Engineer: The target is a glutaredoxin-dependent peroxiredoxin from land plants: MASSSVILKRTAMMRSMVNGFQASRAYASVAVGSDLISAAPDVSLQKARSWDDGVSSKFATSSLKDIFKDKKIVIFGLPGAYTGVCSAQHVPSYKKNIDKFKAKGIDSVICVAVNDPYVLNGWAEKLQANEDIEFYGDFDGSFHKKLDLSIDLSAALLGPRSHRWSAYVVDGKIKALNVEKAPSEFEVSGGDVILDQI

The starting design is an 88-residue minibinder: QRVEIEQDKSVVVVTLGDDRVELLMATEAIAAFIADMLAKGGERMVRQLIDLLREKGLYEATAEALKRDPALARRNREAVAEVLRQQI

Co-folded model of the target and the binder:
């Protein structure tokens, strides 16, 4: 193995203390059984749109109540539009399962990312997913912050983004929640996995 | 498994089993990202990142060479970011 080496001394204790670092903190703020509508009443999301959709008084903004109330929703979140795993694997895993979600009574399949709604519209069209999946922006990251699913991807020159995750939500209540251990992982948040949890 | 940053040298050292990898002149953001990923059990992602950086020849500059050549340091940062975006 030809190698050069990097020492990351400042922040890491590998096994025992590192595993405890995140477990004691924020993963309890949202869990199966949580009600998204009551937990984040002031959060809204921006539905993907293009410039030629005209002017909207709300900038196509929807409250979590507007999105989740009286609905069966499959929602997935990812680090952002136009990135590798998001584009090649995550979104396609939901697109290929749309008819199965409908057969199980899912009202909408939603992709959410910390991006503006214009970027998300272009990405959805490029993936040919805009008619199957509703794309929403969390432009300021406030939705993901409330869920404690924020991540700083400045190392990727992406800035503040979100982890990779999926959820099944009934009338605003989380019935299943899957969070990847790292943004590059695609083990638990795909469409096949959440489909078996409905 | 161990990850150490030598602050005086701007060197990030990643130890994965018996492998030791030193990433010279890593930005604070890259170092923090690697540390966070290893804290969450993301050794596979870190190894994939390191392997891709080796394949591109982006980790062999010494700390001294990078201090003397800001353009090389910037190219390293940009190359690491490109690798990360392909994996995300």
């Amino acid at each position: 193995m030809a190698s050069s080496s990097v020492i990351l001394k400042r922040t890491a204790m590998m096994r025992s203390m590192v595993n405890g670092f995140q477990a004691s903190r924020a993963y309890a703020s949202v869990a199966v059984g949580s009600d998204l509508i009551s937990a984040a009443p002031d959060v809204s999301l921006q539905k993907a749109r293009s410039w030629d959709d005209g002017v909207s008084s709300k900038f196509a903004t929807s409250s979590l109540k507007d999105i989740f109330k009286d609905k069966k929703i499959v929602i997935f979140g990812l680090p952002g539009a136009y990135t590798g795993v998001c584009s090649a694997q995550h979104v396609p895993s939901y697109k290929k399962n749309i008819d199965k979600f409908k057969a199980k009574g899912i009202d909408s399949v939603i992709c959410v990312a910390v991006n503006d709604p214009y970027v998300l519209n272009g990405w959805a069209e490029k993936l040919q997913a805009n008619e199957d999946i509703e794309f929403y922006g969390d432009f300021d990251g406030s939705f993901h912050k409330k869920l404690d699913l924020s991540i700083d991807l400045s190392a990727a020159l992406l800035g503040p983004r979100s982890h990779r995750w999926s959820a099944y939500v009934v009338d605003g209540k989380i019935k299943a929640l899957n969070v990847e251990k790292a943004p590059s992982e695609f083990e638990v948040s795909g469409g096949d996995v959440i489909l078996d949890q409905i | 498994q161990r990850v150490e940053i030598e602050q005086d040298k701007s060197v990030v050292v990643v130890t994965l089993g018996d492998d030791r990898v030193e990433l010279l002149m890593a930005t604070e953001a890259i170092a923090a990202f690697i540390a966070d990923m290893l804290a969450k059990g993301g050794e596979r992602m870190v190894r994939q990142l390191i392997d891709l950086l080796r394949e591109k020849g982006l980790y062999e500059a010494t700390a001294e060479a990078l201090k003397r050549d800001p353009a090389l340091a910037r190219r390293n940062r940009e190359a690491v970011a490109e690798v990360l975006r392909q994996q995300i």

How does it sit?

Analyst: All structures and effects here are computed, by comparing predicted interfaces, and none is measured. The binder's Ala29, Ile30 and Phe33 in helix 1, and Ala81, Leu84 and Arg85 in helix 4, gather around the target's Leu153 to Leu158. Its terminal Ile88 lies against the target's Pro79, Leu153 and Pro183, while its first strand meets the target's Ile7 and Leu8.

Engineer: What do Val21→Trp and Ala81→Trp do together?

Analyst: Val21, in strand 3, has no consistent target contact, while Ala81 rests on the target's Ala156 and Leu157. The pair is predicted to weaken binding greatly, and no reliable pose emerges. Tryptophan probably crowds the tight fit at 81, though the two effects cannot be separated.

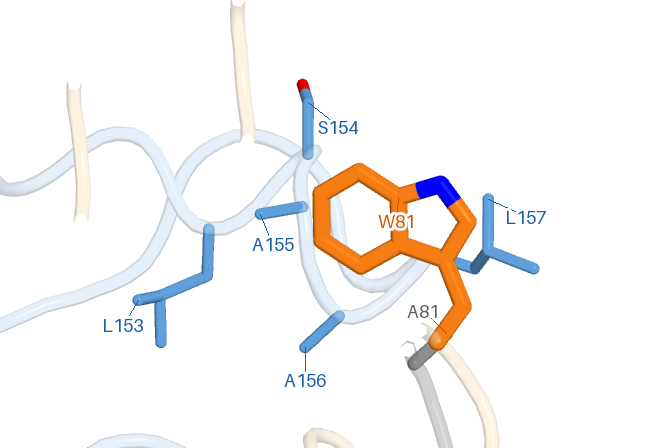
Ala81→Trp is overlaid on the earlier pose, with the old side chain gray, the new one orange and target residues Leu153 to Leu157 blue. These views use one predicted model apiece and draw its polar contacts as dashes; the text goes by what most predictions agree on, which may be fewer bonds.

Engineer: How about Glu6→Tyr?

Analyst: Glu6, in strand 1, lies against the target's Ile7. Tyrosine is predicted to weaken binding. The resulting pose is too uncertain to show why.

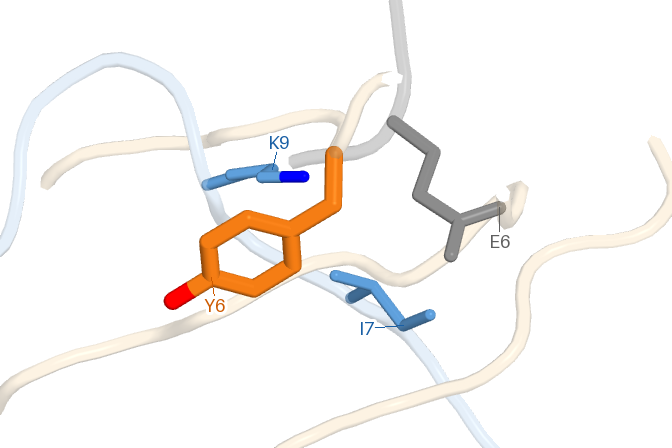
Glu6→Tyr is overlaid on the earlier pose beside the target's Ile7 and Lys9.

Engineer: And Gln7→Glu with Glu22→Asp?

Analyst: Gln7, in strand 1, grazes the target's Arg10, and Glu22, in strand 3, grazes its Ser4. Predicted binding is about the same. The pose shifts and neither new residue holds a contact, suggesting that those light touches matter little.

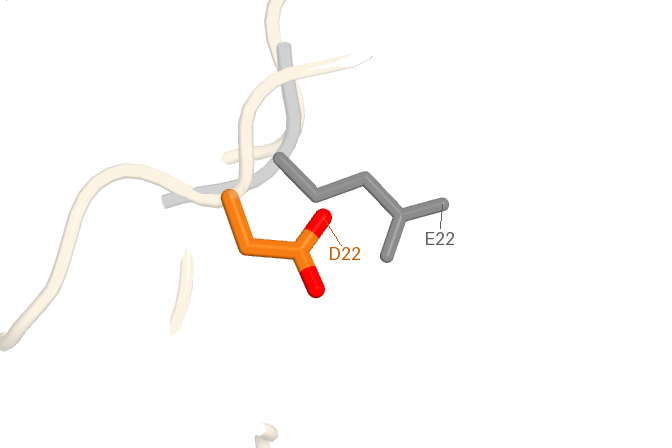
Glu22→Asp is shown with the old binder laid onto the new pose.

Engineer: What about Val3→Phe with Val12→Leu?

Analyst: These valines, in strands 1 and 2, make no lasting contact with the target. Replacing them is predicted to weaken binding, and the binder's placement becomes uncertain. Larger side chains might disturb its own packing, but either could be responsible.

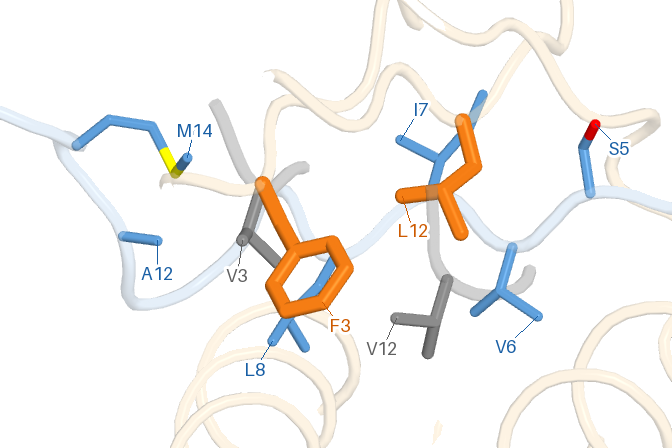
Val3→Phe and Val12→Leu are overlaid on the earlier pose near the target's Ser5 to Leu8, Ala12 and Met14.

Engineer: What happens with Ile30→Asp and Lys40→Arg?

Analyst: Both sit in helix 1, where Ile30 rests on the target's Ala155 and Lys40 brushes its Tyr27, His163 and Lys181. Together the substitutions are predicted to strengthen binding greatly, and this design replaces the start as the baseline.

Asp30 still meets Ala155, while Arg40 lies against the target's Ala182 and forms a salt bridge with its Glu185. The pose shifts, bringing the binder's Arg2 against the target's Ile7, and the binder's Val3 against Val6 with a backbone hydrogen bond to Ser5. The binder's Met45 leaves the target's Ser184. Arginine's broad, positive tip suits a carboxylate and plausibly helps, but neither substitution can take the credit alone.

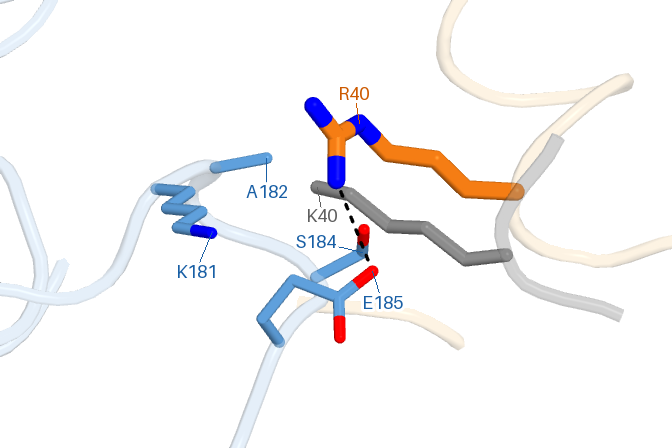
Lys40→Arg is shown near the target's Lys181, Ala182, Ser184 and Glu185, with the old binder laid onto the new pose.

Engineer: On that baseline, what does Lys9→Gly do?

Analyst: Lys9 sits in a loop and just reaches the target's Ala12. The prediction is essentially unchanged. Glycine keeps no regular contact, so that touch seems dispensable.

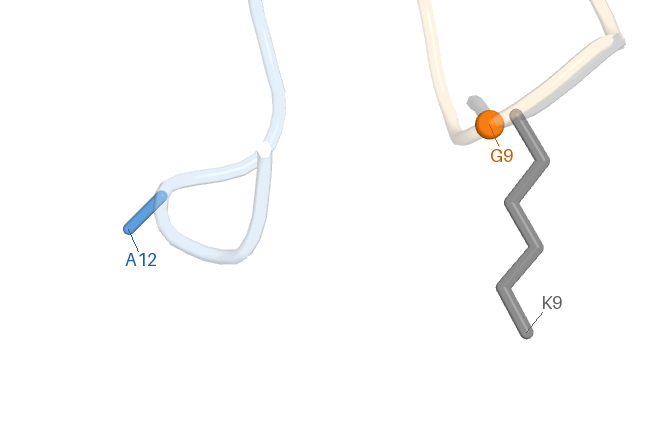
Lys9→Gly appears beside the target's Ala12.

Engineer: And Ala32→Glu?

Analyst: In helix 1, Ala32 hydrogen-bonds through its backbone to the target's Arg10. Glutamate leaves predicted binding about level. The bond persists, presumably because it needs no particular side chain, and the binder's Asp36 gains a salt bridge to Arg10 without evident benefit.

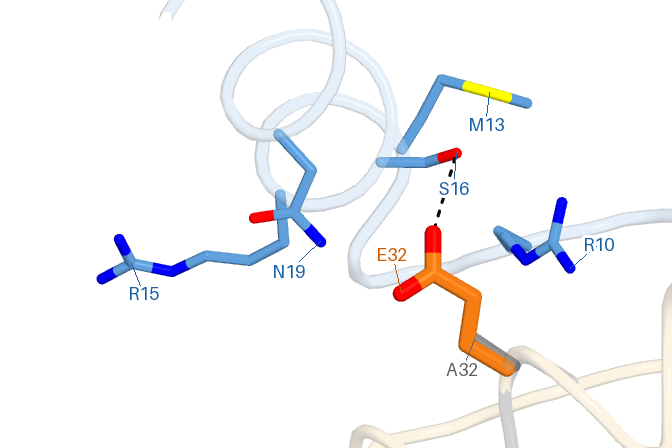
Ala32→Glu is shown with the target's Arg10, Met13, Arg15, Ser16 and Asn19.

Engineer: How does Gln7→Tyr fare?

Analyst: In this baseline, Gln7 makes backbone hydrogen bonds with the target's Lys9 and Thr11, and both touches and hydrogen-bonds to its Arg10. No real change in binding is predicted. Tyrosine keeps the backbone bonds and lies along the target's Leu8 to Arg10, but loses the hydrogen bond to Arg10. Elsewhere, the binder's Glu4 gains contact with the target's Ile7, while its Ala32 and Leu84 lose their links to Arg10 and Ala155 respectively. Gains and losses may cancel.

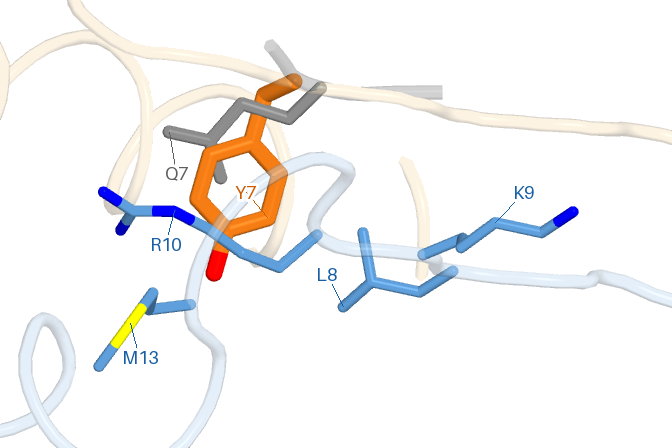
Gln7→Tyr appears with the target's Leu8, Lys9, Arg10 and Met13.

Engineer: What about Thr15→Asn?

Analyst: Thr15, in strand 2, has no stable contact with the target. Predicted binding holds steady. Asparagine makes none either, which probably explains why this polar swap is tolerated.

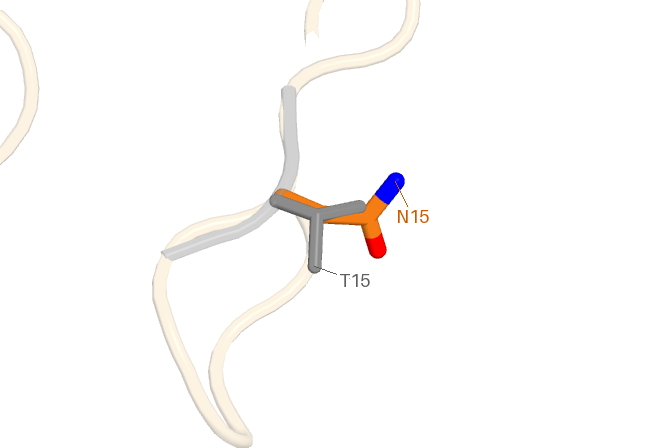
Thr15→Asn is shown in close-up.

Engineer: And Glu4→Gly with Glu43→Leu?

Analyst: Glu4, in strand 1, skims the target's Ile7, and Glu43, in helix 2, rests on its Ser4. This design is predicted to bind much like the baseline. Both contacts survive, so neither appears to need a negative charge.

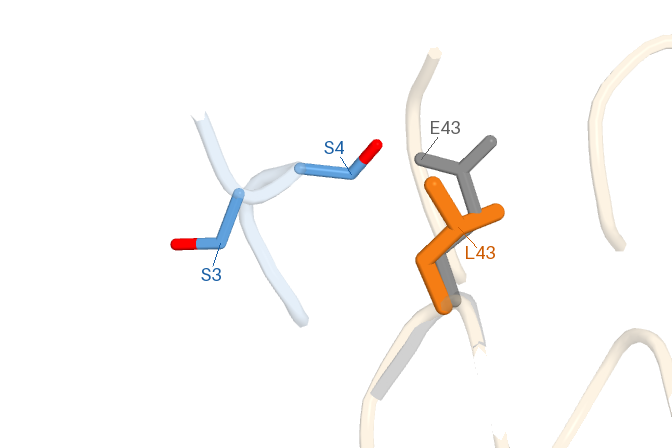
Glu43→Leu appears beside the target's Ser3 and Ser4.

Engineer: What does Ala35→Asp do?

Analyst: Ala35, in helix 1, lightly touches the target's Leu8 and Arg10. Binding is predicted to stay about the same. Aspartate brushes the target's Arg15 and the pose shifts. The binder's Arg2 leaves the target's Ile7, and the binder's Val3 loses its backbone bonds to Ser5 and Ile7, suggesting that this end of the strand pairing can loosen at little cost.

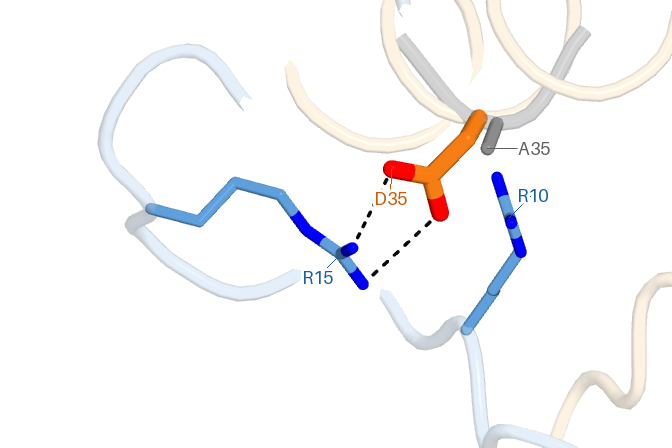
Ala35→Asp is shown with the target's Arg10 and Arg15, with the old binder laid onto the new pose.

Engineer: How about Gln1→Asn?

Analyst: Gln1 begins strand 1, in faint contact with the target's Ser4 and Ser5. The substitution makes no appreciable difference to predicted binding. Asparagine keeps those touches, as seems reasonable for a similar amide at a chain end.

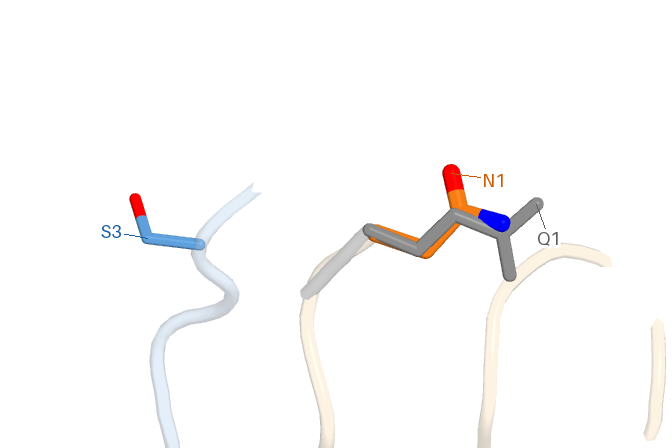
Gln1→Asn appears beside the target's Ser3.

Engineer: And Leu84→Pro?

Analyst: Leu84, in helix 4, covers the target's Ala155 and Ala156. Proline is predicted to weaken binding sharply, leaving no dependable pose. It lacks both leucine's reach and the backbone NH that a helix uses, so it probably removes a nonpolar contact and distorts the helix leading to the binder's Arg85 and Ile88.

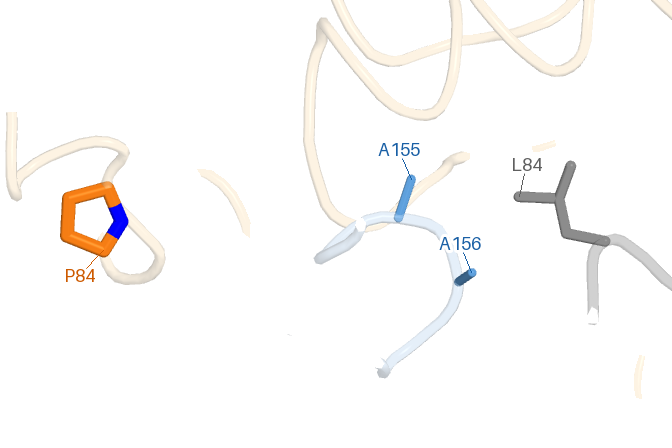
Leu84→Pro is overlaid on the earlier pose beside the target's Ala155 and Ala156.

Engineer: What happens with Ile5→Trp and Ala81→Leu?

Analyst: Ile5, in strand 1, pairs its backbone with the target's Ile7 and Lys9 and leans on Leu8. Ala81 still sits against the target's Ala156 and Leu157. A large weakening of binding is predicted, and the binder cannot be placed reliably. Both designs that enlarge Ala81 fare badly, which fits a lack of room there, but each also adds a tryptophan elsewhere that could be responsible.

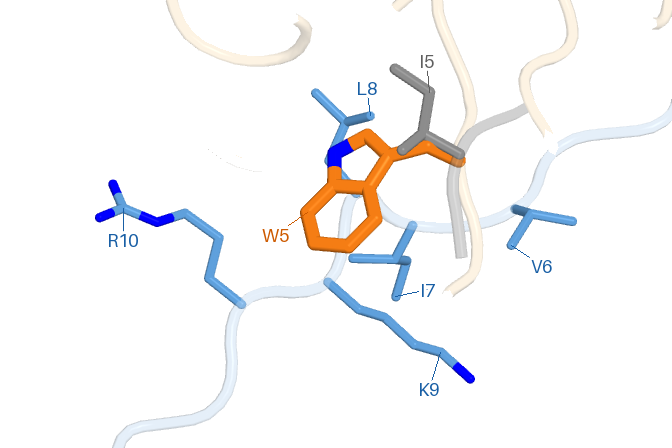
Ile5→Trp is shown with the target's Val6 to Arg10.

Engineer: What about Gln87→Asn?

Analyst: Gln87, in helix 4, only grazes the target's Val85, Pro183 and Ser184. The shorter amide is predicted to strengthen binding, and it joins Asp30 and Arg40 in the baseline. Asparagine makes the same light touches. Elsewhere, the binder's Glu28 meets the target's Met13, and its Glu43 leaves the target's Ser4. These contacts do not clearly explain the gain.

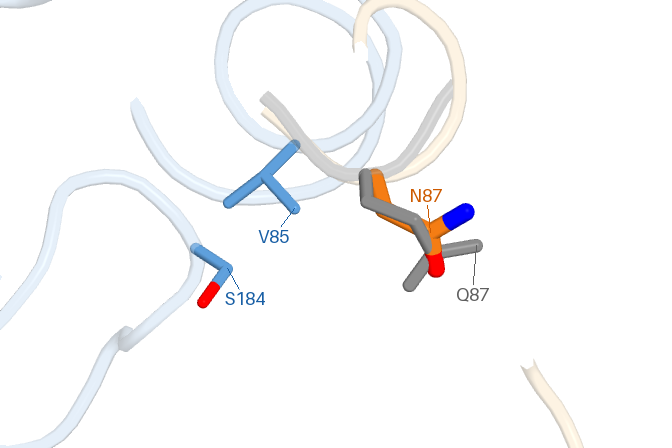
Gln87→Asn appears with the target's Val85 and Ser184.

Engineer: How does Ile88→Pro fare?

Analyst: Ile88 nestles among the target's Pro79, Leu153 and Pro183, while its backbone hydrogen-bonds to the target's Val85, Cys86 and Arg164. This substitution is predicted to weaken binding severely. No trustworthy pose remains, but proline's ring likely fills the nonpolar site poorly, and its missing NH and restricted backbone could disrupt the hydrogen bonds.

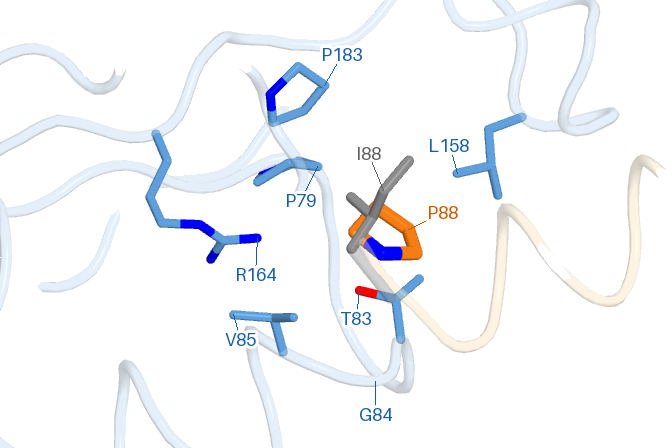
Ile88→Pro is overlaid on the earlier pose among target residues including Pro79, Val85, Arg164 and Pro183.

Engineer: And Ile34→Thr?

Analyst: Ile34, in helix 1, presses against the target's Ala155. Threonine is predicted to strengthen binding and is carried into the baseline. It only skims Ala155, but the binder's Met25 now reaches that residue, and the binder's Asp30 meets the target's Ser154. The binder's Glu28 and Met37 lose contact with the target's Met13 and Ser184 respectively. A smaller side chain may let its neighbours settle around this short target helix.

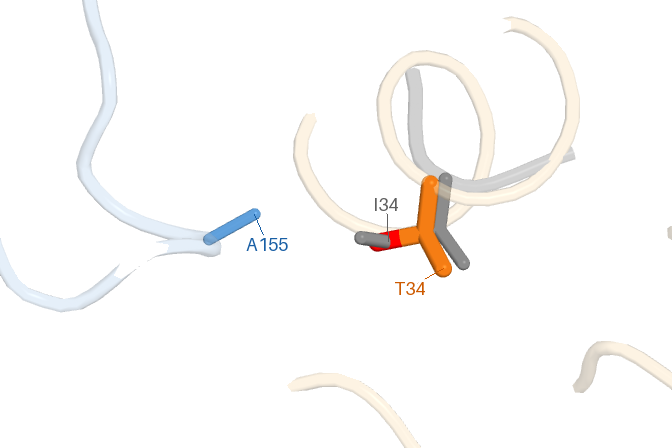
Ile34→Thr appears beside the target's Ala155.

Engineer: Which design is best overall?

Analyst: The one combining Ile30→Asp, Ile34→Thr, Lys40→Arg and Gln87→Asn. It is predicted to bind far more strongly than the start, with a confidently modelled interface. Its sequence is: QRVEIEQDKSVVVVTLGDDRVELLMATEADAAFTADMLARGGERMVRQLIDLLREKGLYEATAEALKRDPALARRNREAVAEVLRQNI

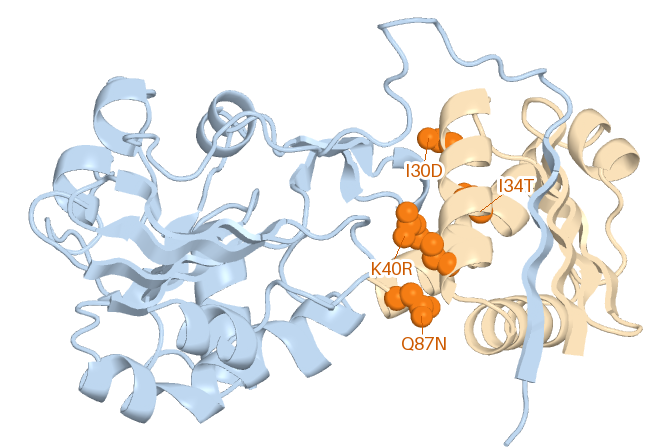
The final complex shows the target in pale blue and the binder in pale orange, with side chains that differ from the start as orange spheres.

Engineer: What does this target want from a binder?

Analyst: The predictions favor close nonpolar packing around the target's Leu153 to Leu158 and Pro183, supplied by the binder's Met25, Phe33, Met37, Leu84 and a small Ala81. They also favor a branched hydrophobic residue at binder position 88, whose backbone, like that of Arg85, hydrogen-bonds into the target's Gly84 to Cys86 segment.

In helix 1, they favor threonine over isoleucine at 34, and Asp30 together with an Arg40 that reaches the target's Glu185. Asp30 hydrogen-bonds to the backbone of the target's Ala155 but also lies near the like charge of its Asp152, so its separate value is uncertain. In helix 4, asparagine is preferred to glutamine at 87. The binder's Val3, Ile5 and Gln7 pair with the target's N-terminal strand through their backbones, and position 7 tolerates other side chains.

The predictions argue against proline at binder positions 84 and 88 and tyrosine at 6. Added bulk at 81, or at strand positions 3, 5, 12 and 21, also looks best avoided, although that evidence comes only from paired substitutions.